# Replacing side chains in a minibinder against a DUF3168 protein

The target, a DUF3168 domain-containing protein from Paraburkholderia: MANSINAIVRVALDPLVDDRVFPGAAPPNTPTPYIAYQRVGGADSDTLDGISTTRNARMQVAVWSTSCEASTVLMDQAMAALCGDAIKGKPIGEPVDAYEEATKLYGSRLDISIWYST

The starting minibinder, 67 residues long: SREEERRREYRRARTAARLARELPPELSRRLLAIAMDQFRRFLEETGDEDEEAERIFREFREILEAL

Predicted starting complex, target first:
Amino acid sequence: MANSINAIVRVALDPLVDDRVFPGAAPPNTPTPYIAYQRVGGADSDTLDGISTTRNARMQVAVWSTSCEASTVLMDQAMAALCGDAIKGKPIGEPVDAYEEATKLYGSRLDISIWYST
Amino acid sequence: SREEERRREYRRARTAARLARELPPELSRRLLAIAMDQFRRFLEETGDEDEEAERIFREFREILEAL
């Protein structure tokens, strides 16, 4: 059960950043651009028939680049990849800008809701 | 470089096939759809189909047919 939806998220995002997609956080000194993802929750799914394989993942996606403009473009590309027909993710709100002083990088974060069956 | 991009694309496709074998059927089908589309677009843009690319597509189909 573990990380099955994570694999799909990573595969969808890999081409955007030359495979620099990481669970949780990127290693130190990772070249930009890169993307981090983390499952931060999910909606409950109940069924009256007592059998449910439907799961929800609330996936937090953070993209990082050398400028605010570049991170905004990268987040748009990530949304296109995760919210398209194959994954059908639904954005939760709007992307939030970020700046990390230690690395001098500009980021964008967005939670995306993804339904899947096990 | 283009050769580095090519190696990365082939590796990515092979990794996707390996992962698809470990996933539940619904997720495996979705991952394969994504990976096949990514790999096909890459090959169409570069115009280079070789025996390795043919083997990768055959592997994708075999996994998909087994689901």
């Amino acid at each position: 059960m573990a990380n099955s939806i994570n694999a799909i998220v990573r595969v969808a995002l890999d081409p955007l950043v030359d495979d620099r997609v990481f669970p949780g956080a990127a290693p130190p000194n990772t070249p930009t651009p890169y993307i981090a993802y983390q499952r931060v929750g999910g909606a409950d799914s109940d069924t009256l028939d007592g059998i449910s394989t439907t799961r929800n993942a609330r996936m937090q996606v953070a993209v990082w680049s050398t400028s605010c403009e570049a991170s905004t473009v990268l987040m748009d590309q990530a949304m296109a990849a995760l919210c398209g027909d194959a994954i059908k993710g639904k954005p939760i709100g709007e992307p939030v800008d970020a700046y990390e002083e230690a690395t001098k990088l500009y980021g964008s974060r967005l939670d995306i809701s993804i339904w899947y069956s096990t | 470089s283009r050769e580095e991009e090519r190696r990365r694309e082939y590796r990515r496709a092979r990794t996707a096939a390996r992962l698809a074998r470990e996933l539940p059927p619904e997720l495996s089908r979705r991952l394969l759809a994504i990976a096949m589309d990514q790999f096909r677009r890459f090959l169409e843009e570069t115009g280079d189909e070789d025996e390795e690319a043919e083997r990768i597509f055959r592997e994708f189909r075999e996994i998909l047919e087994a689901l």

The site on the target combined a largely nonpolar helical face (S4, I8, V11, A12, P15), neighboring loop residues A86 and I87, a strand from W115 to S117, and an acidic edge at D18 and D19. The binder laid its second helix across the site, while its first helix reached the acidic edge.

All structures here were computed, and every verdict on binding came from a prediction rather than a measurement. Each variant was made from and compared with the reference, the best design up to that point.

1. E4A replaced a first-helix glutamate that had no steady contact with the target. Predicted binding was essentially unchanged, and the starting design remained the reference. Alanine made no steady contact either, which probably explains the indifference.

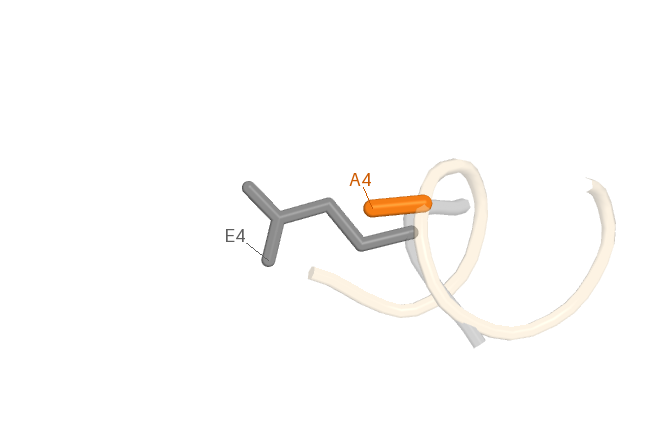
E4A, with the old side chain gray and the new one orange; target residues, blue in other close-ups, are too distant to appear. These views use one predicted model apiece and draw its polar contacts as dashes; a bond that most other predictions lack is treated as absent in the text.

2. L19I changed a first-helix leucine that grazed the target's A7, R10 and V11, and L27Y changed a second-helix leucine resting on its S4, I8 and Y116. The predicted loss was large, and no reliable pose emerged. Tyrosine may have been too bulky, though L19I could also have contributed.

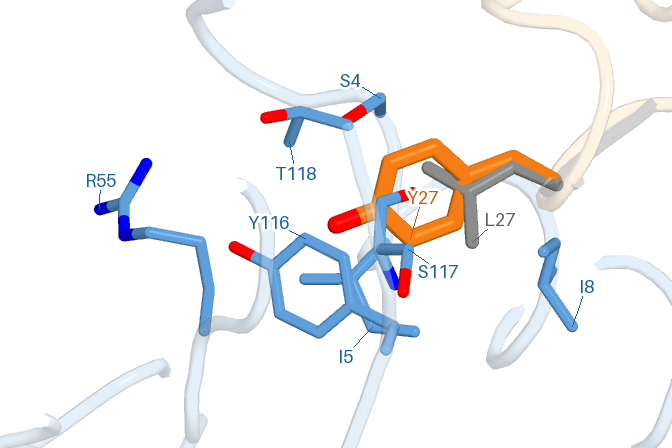
L27Y, overlaid on the reference pose near target S4, I8 and Y116.

3. Q38M replaced a second-helix glutamine that hydrogen-bonded to the backbone of target V11 and lay against P15. Predicted binding was greatly reduced. Methionine met target A86 instead, the pose shifted, and binder R12 lost its salt bridge to target D19 while binder R11 gained one to D18. The glutamine's hydrogen bond, which a methionine side chain cannot donate, probably helped position the helix.

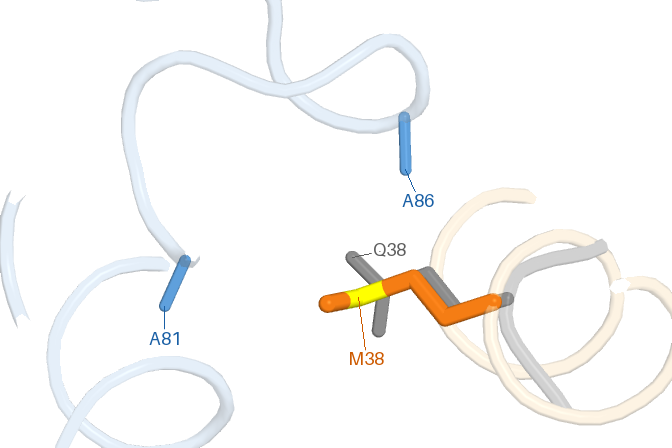
Q38M near target A81 and A86, with the old binder overlaid on the new pose.

4. L23G, R30E and I34V came together. The binder's loop residue L23 had touched target S4. In its second helix, R30 had hydrogen-bonded to the target backbone at A86, I87 and W115, and I34 had rested on A12, A86 and I87. This was a far poorer predicted binder, with no dependable pose. Glutamate cannot donate arginine's hydrogen bonds and glycine removes packing, so either might have been responsible.

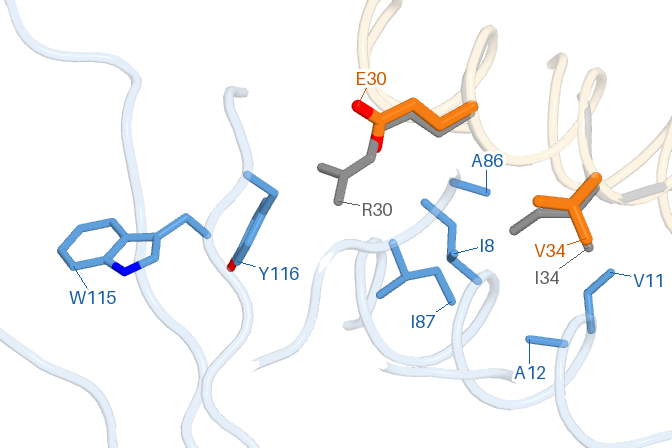
R30E and I34V, overlaid on the reference pose near target A12, A86, I87 and W115.

5. R12F, R30N and Q38E replaced the two backbone-binding residues just described and a first-helix arginine that lay against target D14 and P15 and formed a salt bridge with D19. Predicted binding fell sharply, and the binder could not be placed with confidence. Disturbing several polar anchors at once was a likely cause.

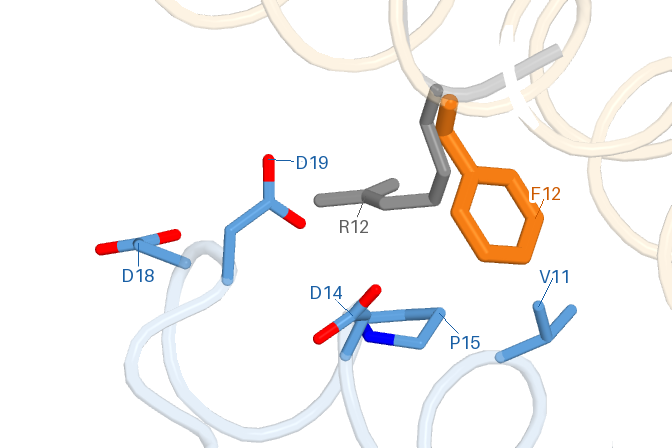
R12F, overlaid on the reference pose near target D14, P15 and D19.

6. E26S shortened a second-helix glutamate that both leaned on target S117 and hydrogen-bonded to its backbone. Predicted binding was reduced. Serine kept a hydrogen bond but lost the packing, suggesting that the bond alone was not enough.

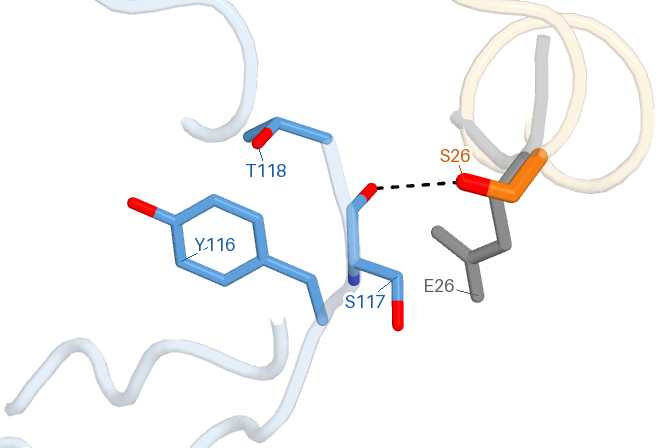
E26S beside target Y116, S117 and T118.

7. R12F removed the arginine paired with target D19, while E26R reversed the charge beside target S117. A large predicted loss followed. With no trustworthy pose, the missing salt bridge is only one plausible explanation.

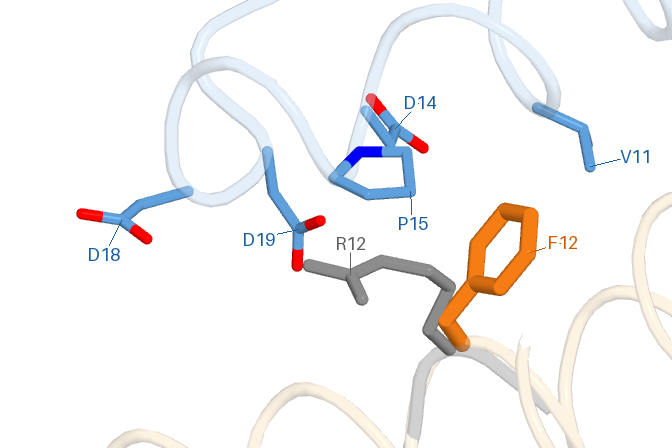
R12F, superimposed on the reference pose beside target P15, D18 and D19.

8. E26R and R30G replaced the side chains that bonded to the target backbone at S117 and at A86, I87 and W115, respectively. The variant was a much poorer predicted binder and had no convincing pose. Glycine may have left a gap and weakened the helix, although its effect was not separated from that of E26R.

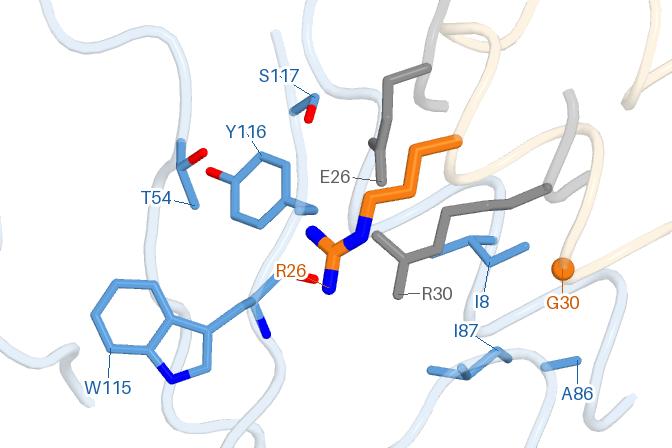
R30G and E26R near target A86, I87, W115 and S117.

9. L27I reshaped the leucine on target S4, I8 and Y116, and R55E changed a third-helix binder residue with no steady contact. The result was a predicted loss. Isoleucine no longer reached Y116, binder L31 lost touch with target I8, and binder E55 stayed out of the interface. Branching closer to the backbone may have spoiled the fit at position 27, but a charge effect from R55E remained possible.

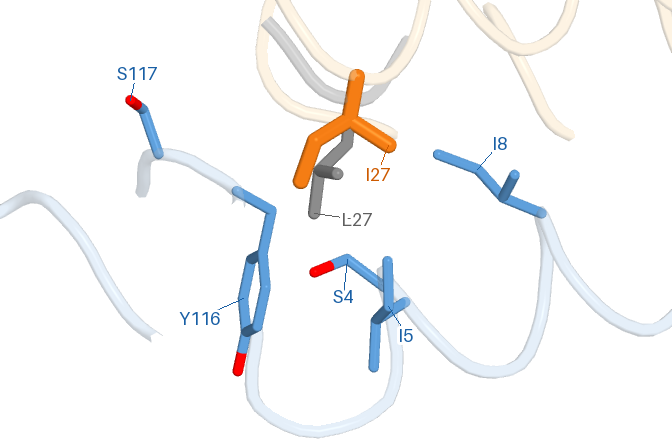
L27I among target S4, I8 and Y116.

10. E26N and R30M put neutral residues in place of the glutamate at target S117 and the arginine bonded to target A86, I87 and W115. Predicted binding improved, and this variant became the reference. Both positions gave up their hydrogen bonds: N26 rested against S117, and M30 settled on target I8 and I87. A flexible nonpolar chain plausibly suited those isoleucines better than a charged one, though neither replacement was tested alone.

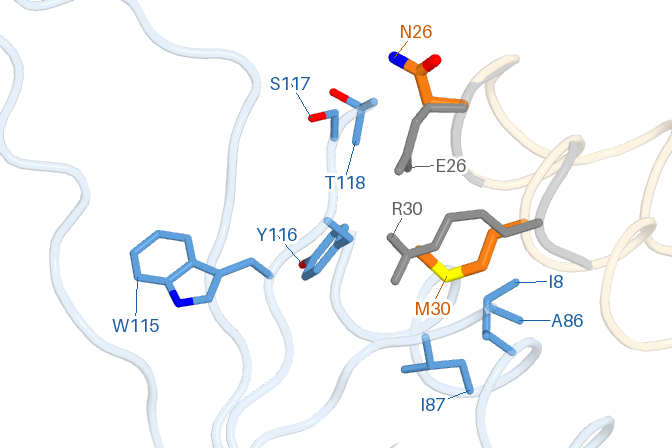
R30M and E26N near target I8, I87 and S117.

11. P24I replaced the loop proline touching target T118, and L27A trimmed the leucine that now lay on target S4 and Y116. Predicted binding dropped steeply, leaving no reliable pose. Alanine may have underfilled the space, and losing proline may have loosened the loop.

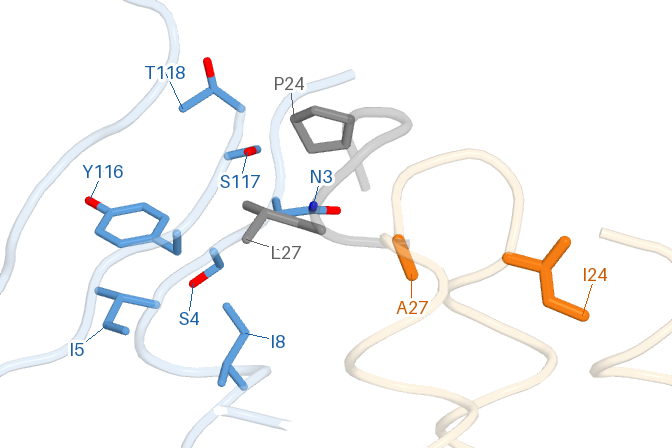
L27A and P24I near target S4, Y116 and T118.

12. R58A removed a third-helix arginine that made no lasting contact with the target. This was a better predicted binder, and the replacement was carried forward. Alanine also stayed clear of the target, so the contacts do not explain the gain.

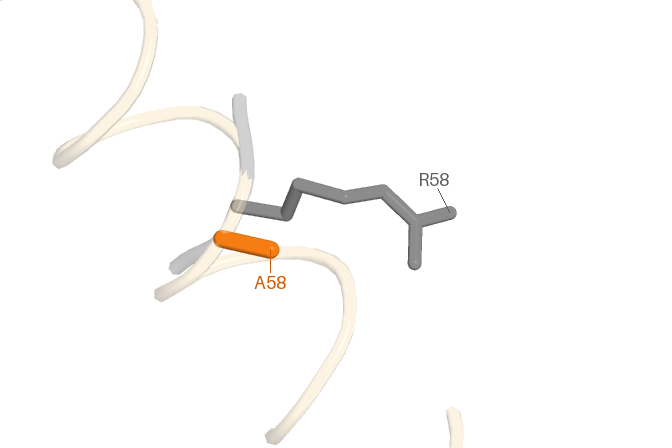
R58A, with no target residue near enough to be drawn.

13. I34F enlarged the side chain seated on target A12, A86 and I87. Predicted binding was reduced. Phenylalanine kept those partners, but binder Q38 lost its hydrogen bond to target V11, and binder R12 lost contact with target D14. The ring probably nudged its neighbors out of position.

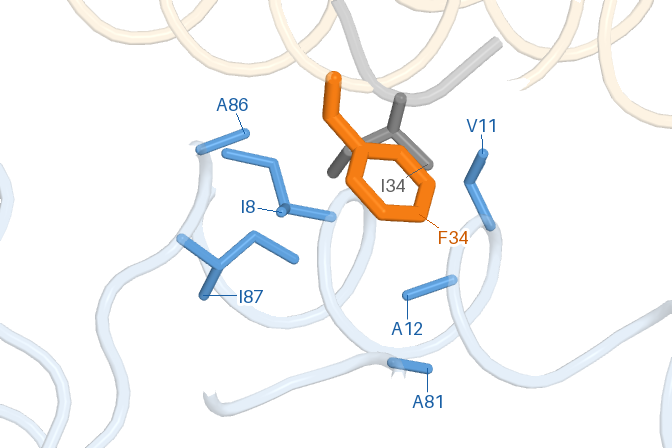
I34F beside target A12, A86 and I87.

14. R12Y replaced the salt-bridge partner of target D19, and L27H replaced the leucine against target S4 and Y116. The predicted loss was large, and the binder's placement was uncertain. Removing a charge at the acidic edge or putting a polar ring on a mostly nonpolar surface could each have been costly.

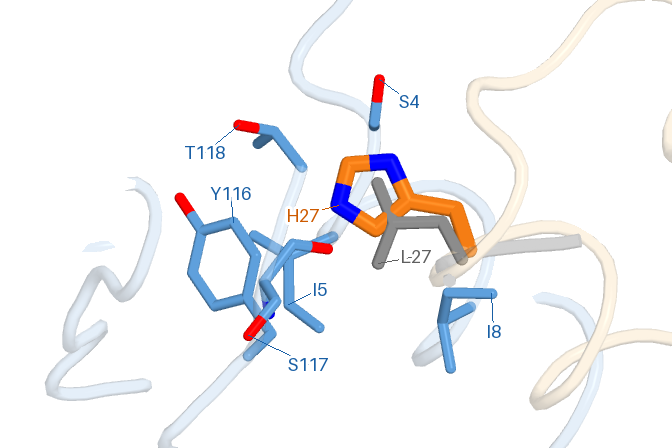
L27H, overlaid on the reference pose near target S4, I8 and Y116.

15. L19F enlarged a leucine that only brushed target V11, while I34L moved the branch point of the residue on target A12, A86 and I87. The pair made a poorer predicted binder. Both new side chains pressed against V11, but L34 no longer touched I87, a contact that may have mattered more than those gained.

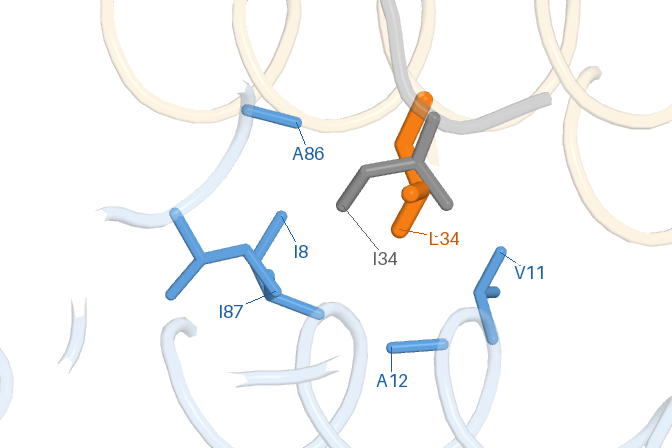
I34L near target V11, A12, A86 and I87.

16. L27Y and I34L changed the residues covering target S4 and Y116 and target A12, A86 and I87, respectively. Predicted binding was much reduced, with no credible pose. As in variant 2, crowding by tyrosine was plausible but not isolated.

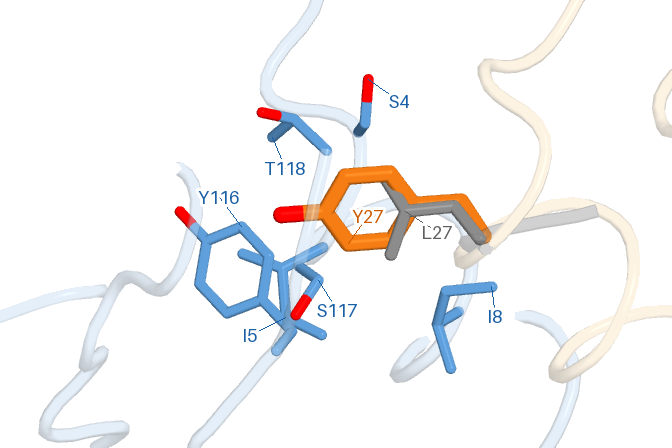
L27Y, superimposed on the reference pose beside target S4, I8 and Y116.

17. L23N and L27Q made two leucines near target S4 polar, and I34L again altered the residue over target A12, A86 and I87. A large predicted loss resulted. N23 still touched S4, but Q27 lay on target Y116 and S117, binder N26 lost S117, and L34 again missed I87. Amides were probably poor substitutes for nonpolar packing here, with I34L perhaps adding to the cost.

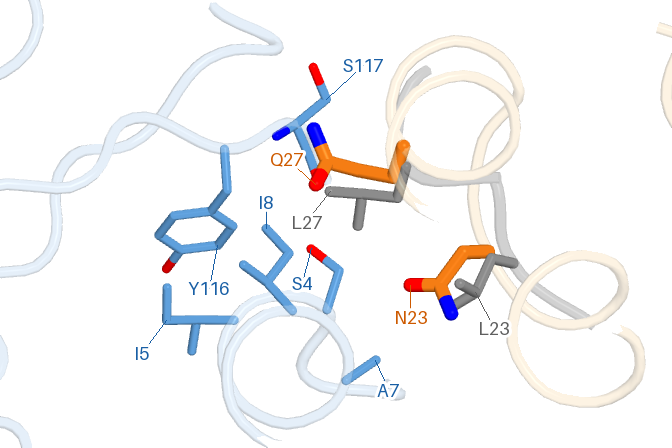
L27Q and L23N near target S4, I8, Y116 and S117.

18. E4A, L23M and I34V changed the noncontacting glutamate, the loop leucine on target S4, and the isoleucine on target A12, A86 and I87. The combination gave a predicted gain and became the reference. M23 reached target I8 as well as S4, and binder L27 regained I8. V34 kept A12 and I87, while binder A33 took over A86. Since E4A alone had made little difference, the other two replacements probably improved the fit, though their shares are unknown.

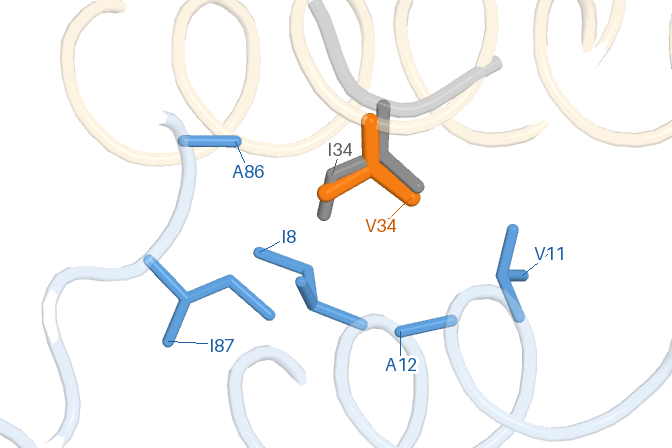
I34V beside target A12, A86 and I87.

Variant 18 was the best design overall and a far better predicted binder than the start. It carried E4A, L23M, E26N, R30M, I34V and R58A.

The final sequence: SREAERRREYRRARTAARLAREMPPNLSRMLLAVAMDQFRRFLEETGDEDEEAERIFAEFREILEAL

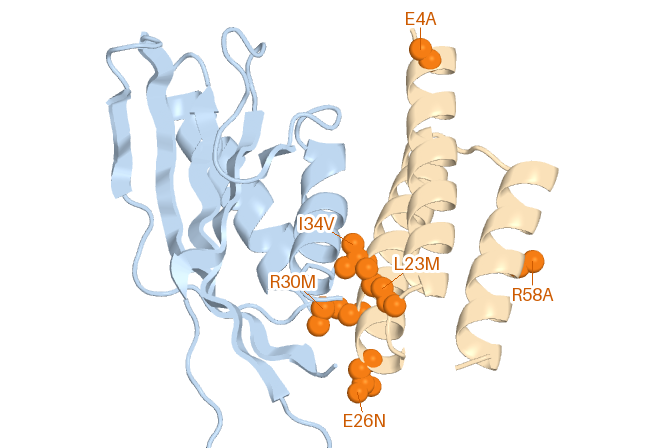
The final complex, with the target pale blue, the binder pale orange and side chains that differ from the start as orange spheres.

For this target, the predictions favored nonpolar, nonaromatic side chains over the patch formed by I8, V11, A12, I87 and Y116. On the binder, that meant methionines at 23 and 30, leucines at 27 and 31, and compact residues at 33 and 34, with valine or isoleucine at 34 preserving contact with target I87. Around this core they favored polar residues: binder R8 and R12 paired with target D18 and D19, Q38 bonded to the target backbone at V11 and A12, and N26 lay against target S117.

The predictions disfavored serine at binder position 26, phenylalanine at 34 and methionine at 38, each tested alone. Every variant that replaced binder R12 or L27, or put leucine at 34, was also a poorer predicted binder, although those replacements always came with others.